The target is the MI domain of the pre-mRNA-splicing factor CWC22 homolog from Caenorhabditis elegans.

Target sequence: AFRREVYLTMQSSLDYQEAAHKLLKMKIPDSMQNELCAMLVDCCAQQRTYERFYGMLIERFCRLRLEYQQYFEKLCQDTYSTIHRIDITKLRNLARLIAHLLSTDAIDWKILADMKM

Starting nanobody, numbered sequentially like the target: EVQLVESGGGVVQPGRSLRLSCAASGFSISKYSMHWVRQAPGKGLEWIGNIYPNGGTEYNPSLKSLVTISRDDSTNTLYLQMNSLRAEDTAIYYCARNLVGIISGGNWDLYADYWGKGTLVTVSS

The predicted pose of the binder on its target:
């Protein structure tokens, strides 16, 4: 139910700014914030190709609060530590997402220390 | 328990500068995106700009050369510096936490989880 509501909210949005506005107006409980962040990353990874919509949306969330930034940093690091179990399409989408977030300073460059670049 | 209290408003002559303050309590301003918004008499809300947790700032392009946003983490206070004030800068000025907005039908639809009560700035000779 929660994931479906979030998904439909994103799909009904014209751009990432509208999606962010709608998601924040949902007043998602603190207990569900981790799941929201995980879902945004999952949606990005599941696409056939990398879509800027998800990168821009996740970047926006990172900038809103430090807590969101920290969640996305951990998700990126966790993804890297399990890279051998991720199919190539998802890995490419996630790599493009991480590159976007780093290039816009949405996440801290320190996460690179664990990624063996 | 989260509170935002603006201060520093008043009557000021055109061409002068003014610094507004927003004292925050109940949370650390360094962990949230903090925003300034204003509302001129008879007008809708106008976003002025914000400061992100990492210290980066963003401004309404129409106001960028006239305003500066800063914060003091040790006093948990947000600031708005306004220069070369004009009559059209007369407005109630609000600070807000985690503001997001879209333009709908020529008007801003703004959401923030907390707003201050506002401080009035009147630019008049």
């Amino acid at each position: 139910a929660f994931r479906r509501e979030v998904y439909l909210t994103m799909q009904s949005s014209l751009d990432y700014q509208e999606a962010a506005h709608k998601l924040l107006k949902m007043k998602i409980p603190d207990s569900m914030q981790n799941e929201l962040c995980a879902m945004l990353v999952d949606c990005c990874a599941q696409q056939r190709t990398y879509e800027r919509f998800y990168g821009m949306l996740i970047e926006r969330f990172c900038r809103l609060r430090l807590e969101y930034q920290q969640y996305f940093e951990k998700l990126c690091q966790d993804t890297y530590s399990t890279i051998h179990r991720i199919d190539i399409t998802k890995l490419r989408n996630l790599a493009r997402l991480i590159a976007h977030l780093l290039s816009t300073d949405a996440i801290d460059w320190k996460i690179l220390a664990d990624m063996k670049m | 328990e989260v509170q935002l209290v603006e201060s520093g408003g008043g009557v000021v002559q055109p061409g002068r500068s003014l610094r507004l303050s927003c004292a925050a309590s109940g949370f650390s301003i360094s962990k949230y995106s903090m925003h300034w918004v204003r509302q001129a008499p008879g007008k809708g809300l106008e976003w002025i700009g914000n400061i992100y947790p990492n210290g980066g700032t963003e401004y309404n392009p129409s106001l960028k050369s006239l305003v500066t946003i800063s914060r003091d983490d040790s006093t948990n206070t947000l600031y708005l510096q306004m220069n070369s004030l004009r009559a059209e800068d007369t407005a109630i000025y609000y600070c807000a936490r985690n503001l997001v907005g879209i333009i709908s039908g020529g008007n801003w639809d703004l959401y923030a989880d907390y707003w201050g009560k506002g401080t009035l700035v009147t630019v008049s000779s």

All structures and effects on binding described here are computed estimates, and none has been tested in an experiment.

The first trial is Ile102→Leu, in the binder's CDR3 loop: predicted binding stays about where it was. Ile102 rests against the target's His21, and leucine keeps that contact while also reaching Glu18 on the same helix. The binder's Asp109 settles against His21 as well. The two side chains are equal in size and similarly hydrophobic, which may be why the extra contacts count for so little. The starting sequence remains the working design, the one on which the next mutation is made.

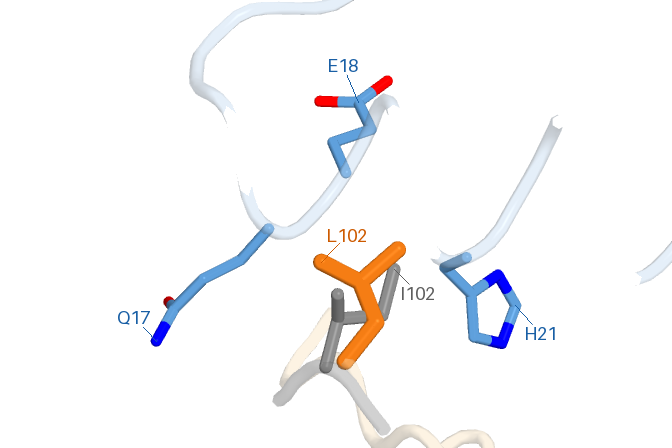
Ile102→Leu, with the old side chain in gray, the new one in orange and the target's Gln17, Glu18 and His21 in blue. Only one of the repeated predictions is pictured each time, with dashes for its possible hydrogen bonds; a bond that most other predictions lack is treated as absent in the text.

Our model estimates that Tyr52→Phe, in CDR2, greatly diminishes binding. Tyr52 lies against the target's Arg63, a common pairing of an aromatic ring with arginine. Phenylalanine removes only the hydroxyl, yet the binder can no longer be placed reliably on the target. The hydroxyl has no hydrogen bond to the target to lose, so the contacts do not explain the drop. The working design is unchanged.

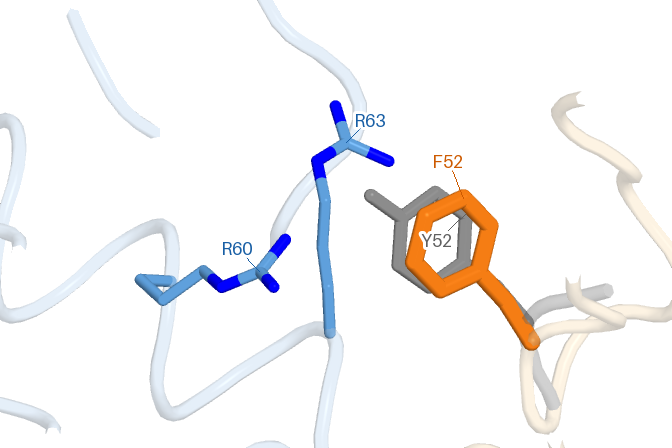
Tyr52→Phe beside the target's Arg60 and Arg63.

When Tyr111→Val is applied in CDR3, the hold on the target is expected to weaken sharply. Tyr111 leans on the target's Lys25 and Lys27, offering a broad ring to their long side chains. The valine variant has no dependable modeled position, but a short, branched residue plausibly cannot cover the same surface. Tyrosine stays.

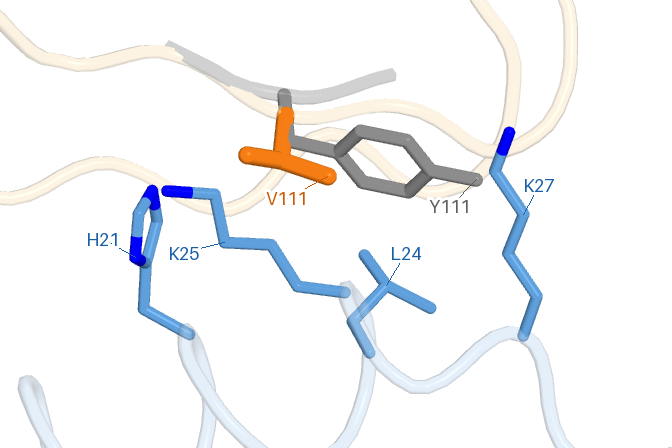
Tyr111→Val with the target's His21, Leu24, Lys25 and Lys27.

With Ser33→Ala in CDR1, predicted affinity falls far below that of the working design. Ser33 touches the target's Leu64, and the two share a hydrogen bond between their backbones. Alanine could in principle keep that bond, so the size of the loss is not obvious from the contacts. The serine hydroxyl may help shape the loop, though the new complex is too uncertain to tell. The mutation is dropped.

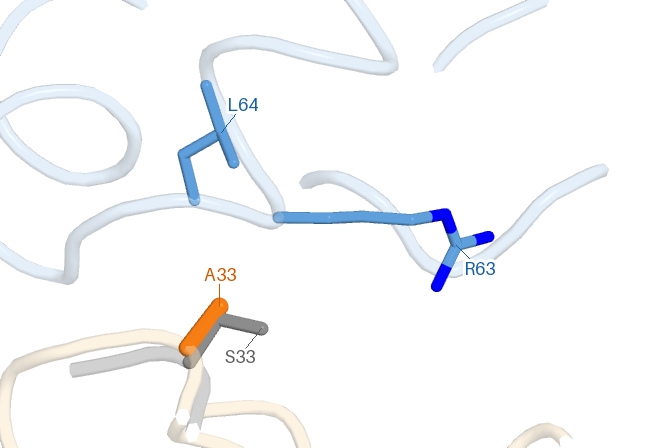
Ser33→Ala next to the target's Arg63 and Leu64.

Next comes Lys31→Met/Ser33→Pro/Val100→Tyr: predicted binding goes down steeply. In the working design, Lys31 and Ser33 form backbone hydrogen bonds with the target's Leu66 and Leu64, respectively, while Val100 in CDR3 nestles among the target's His21, Leu24 and Leu64. No trustworthy arrangement emerges for the variant. Proline lacks a backbone NH and could disturb the pairing, and tyrosine may be too large for the valine's place, but the blame cannot be assigned to any one mutation. None is kept.

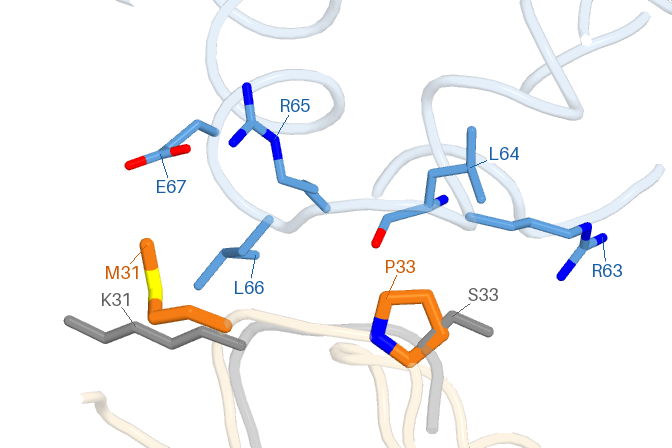
Lys31→Met/Ser33→Pro along the target's stretch from Arg63 to Glu67.

The model estimates that Lys31→Trp/Ser33→Met/Tyr52→Glu cuts binding severely. The original residues meet the target's Leu66, Leu64 and Arg63, and where their replacements would sit is unresolved. Two bulkier side chains might crowd the close approach of CDR1, while glutamate, despite a charge that suits arginine, gives up the ring at position 52. These effects cannot be separated here, and all three mutations are set aside.

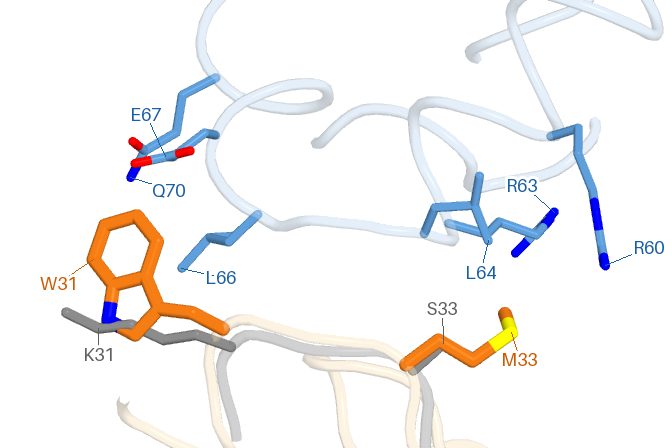
Lys31→Trp/Ser33→Met near target residues including Arg63, Leu64, Leu66 and Glu67.

With Tyr111→Asp applied, modeled binding becomes much weaker. An acid seems a natural partner for the target's Lys25 and Lys27, which the tyrosine contacts, but the variant finds no convincing fit. Both a small hydrophobic residue and a small charged one have now fared poorly here, suggesting that the reach and flat surface of the ring matter. The working design keeps Tyr111.

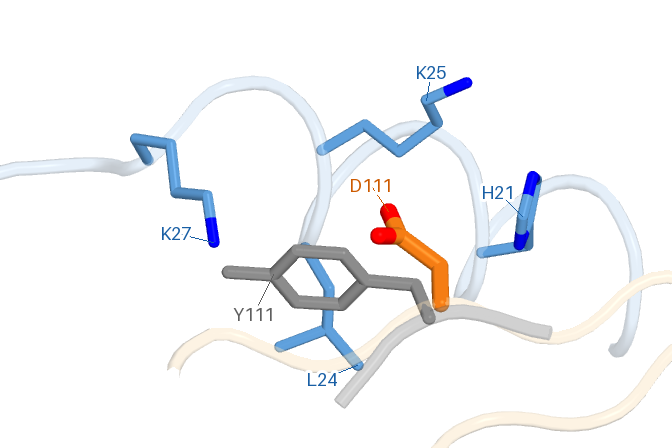
Tyr111→Asp with the target's His21, Leu24, Lys25 and Lys27.

The CDR3 variant Gly101→Ser has far lower predicted affinity than the working design. Gly101 only grazes the target's His21, and the serine version cannot be positioned with any certainty, so direct contacts offer little explanation. One possibility is that serine changes the loop's preferred shape and displaces its neighbors. It is not carried forward.

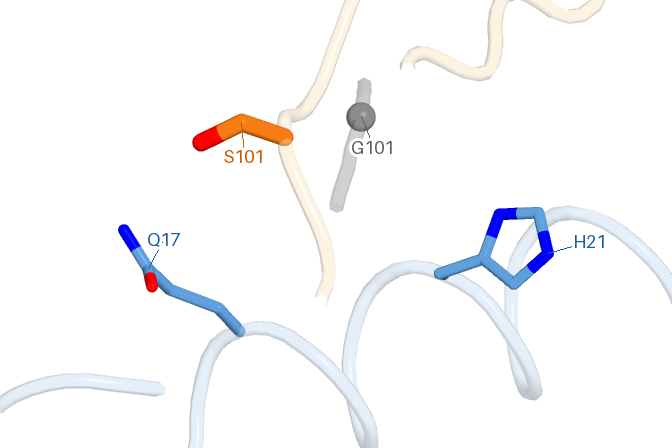
Gly101→Ser near the target's Gln17 and His21.

On to Asp109→Ser, also in CDR3: computed binding goes down by a wide margin. Asp109 forms a salt bridge with the target's Lys25, and its backbone hydrogen-bonds to the target's His21. The variant's placement is doubtful, so its contacts say little. Neutral serine cannot replace the charge pair, which is a likely reason for the loss, and aspartate stays.

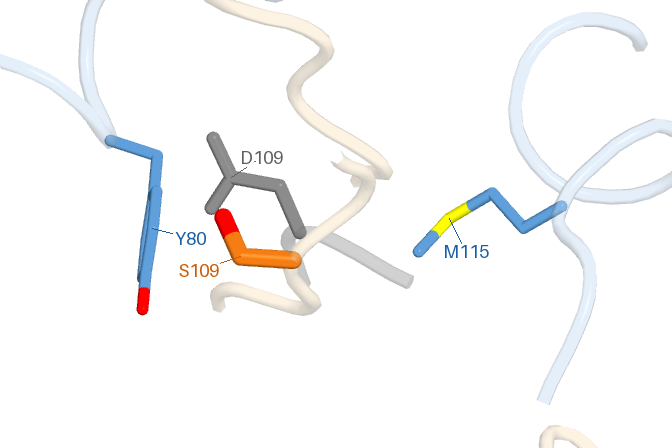
Asp109→Ser, with the old binder laid onto the new pose and the target's Tyr80 and Met115 drawn.

Our model estimates that Ser33→Trp greatly reduces binding. Serine sits close enough to the target's Leu64 for their backbones to pair, and with tryptophan there is no credible docking. Crowding is a reasonable guess, but alanine also fares badly, so size cannot be the whole story. The position may need a residue that is both small and polar. Ser33 is retained.

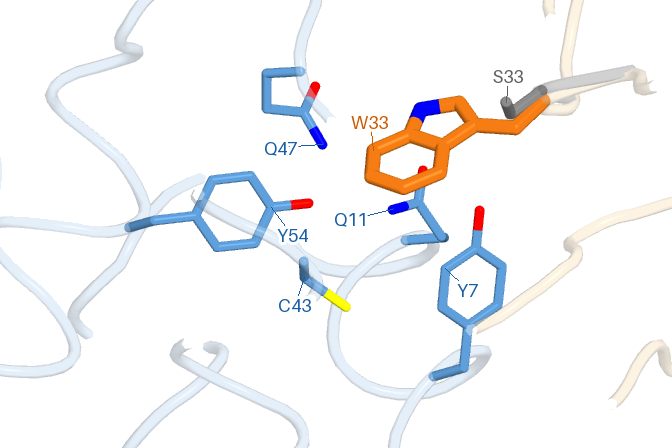
Ser33→Trp, with the old binder overlaid on the new pose and the target's Tyr7, Gln11, Cys43, Gln47 and Tyr54 drawn.

When Tyr32→Asp is applied in CDR1, binding is expected to strengthen greatly. Tyr32 simply lies against the target's Arg65, whereas aspartate forms a salt bridge with this loop residue. The surroundings adjust too: the binder's Ser33 adds a hydrogen bond to the backbone of the target's Leu64, and the binder's Asn98 comes into contact with that leucine as Val100 leaves it. The gain probably comes from matching the arginine's charge, perhaps helped by a closer fit around the smaller side chain. Asp32 joins the working design.

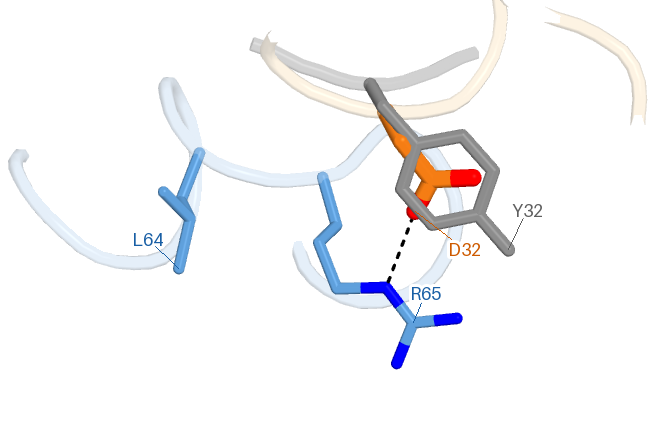
Tyr32→Asp beside the target's Leu64 and Arg65.

For the variant Val100→His, predicted affinity decreases relative to the updated working design. Valine touches the target's His21 and Leu24. Histidine keeps both, extends to Gln17, Ala20 and Arg60, and hydrogen-bonds with His21 and Arg60. The binder's Ile102 and Asp109 also gain contacts, but Lys31 no longer rests on the target's Leu66, and Asn98 parts from Leu64. Those losses, or the cost of burying a polar ring, may outweigh the additions. A busier interface is not necessarily a better one, and Val100 stays.

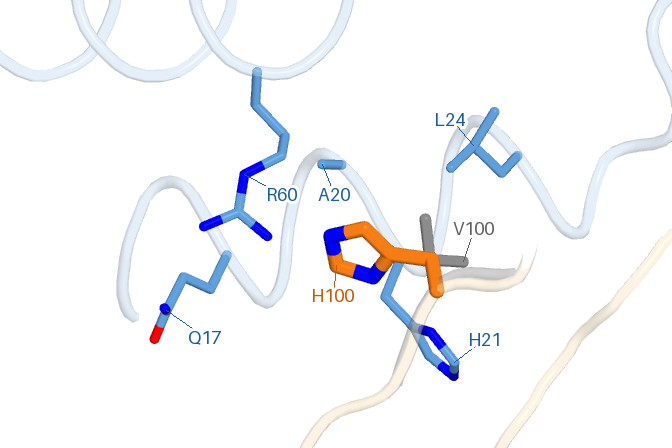
Val100→His among the target's Gln17, Ala20, His21, Leu24 and Arg60.

Now Tyr52→Phe/Gly101→Pro/Ile102→Leu: predicted binding goes up substantially. Phe52 lies against the target's Arg60 as well as Arg63. Pro101 just brushes Arg60, where glycine brushed His21, and Leu102 contacts both Glu18 and His21. Elsewhere, the binder's Glu58 gains a salt bridge with Arg60, and Val100 meets the target's Ala20 and bonds to His21 through its backbone. In exchange, Asn98 loses its contact with the target's Leu64, and Asp109 its backbone bond to His21.

On the starting sequence, Tyr52→Phe alone is strongly unfavorable and Ile102→Leu is about neutral, so context evidently matters, whether it comes from the accompanying mutations or from Asp32. Proline may hold CDR3 in a useful shape that serine does not, but no variant isolates its effect. All three mutations enter the working design together.

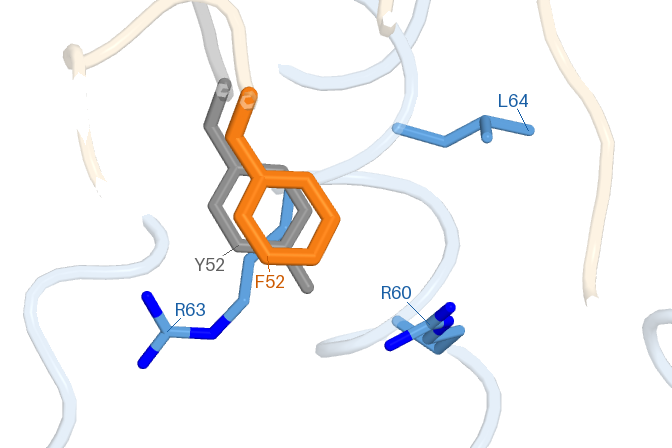
Tyr52→Phe with the target's Arg60, Arg63 and Leu64.

The model estimates that Pro53→Gln, in CDR2, boosts binding slightly. Proline sits against the target's Leu64 and Arg65. Glutamine lies along Arg63, Arg65 and Leu66 and hydrogen-bonds to the target's Gln69 and to the backbone of Cys62. Its own backbone also pairs with that of Arg63, plausibly using the NH that proline lacks. The binder's Ser33 loses its extra bond to Leu64, which, along with the loss of proline's rigidity, may keep the benefit small. Gln53 is kept.

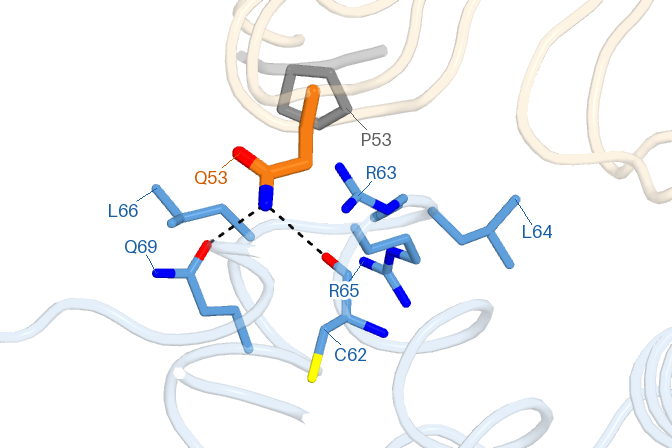
Pro53→Gln with the target's Cys62 through Leu66, and Gln69.

The best design overall carries Tyr32→Asp/Tyr52→Phe/Pro53→Gln/Gly101→Pro/Ile102→Leu. It is predicted to bind far better than the starting nanobody, and its interface is modeled with confidence.

Final sequence: EVQLVESGGGVVQPGRSLRLSCAASGFSISKDSMHWVRQAPGKGLEWIGNIFQNGGTEYNPSLKSLVTISRDDSTNTLYLQMNSLRAEDTAIYYCARNLVPLISGGNWDLYADYWGKGTLVTVSS

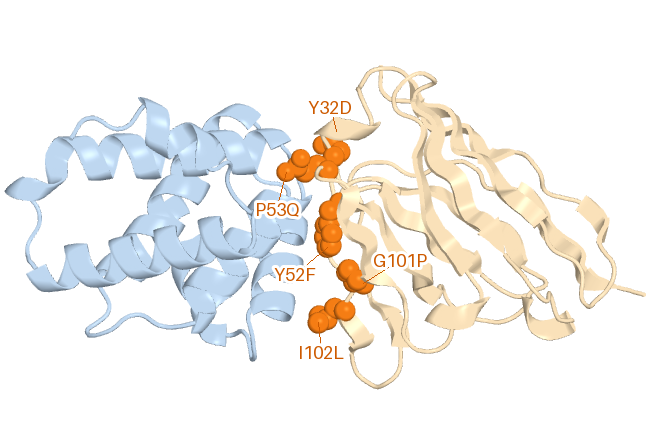
The whole final complex, with the target in pale blue, the binder in pale orange and the side chains that differ from the start as orange spheres.

The predictions favor a binder that answers this target's positive charges with well-placed acids: Asp32 for the target's Arg65, Glu58 for Arg60 and Asp109 for Lys25. They also favor close backbone pairing, with binder positions 31, 33 and 53 meeting the target's Leu66, Leu64 and Arg63. Serine suits position 33, and a glutamine able to make hydrogen bonds adds a little at 53. Aromatic rings are preferred at 111, against the target's Lys25, and at 52, against its arginines. Along the target helix from Glu18 to Leu24, modest hydrophobic residues serve well, with valine at 100 and leucine or isoleucine at 102.

The same predictions argue against shrinking Tyr111, even to an acid, removing the charge at 109, replacing Ser33, or putting histidine at 100 or serine at 101. Phe52 and Pro101 are favored only as part of a set with Leu102, in a binder that already has Asp32, so neither should be assumed to help alone.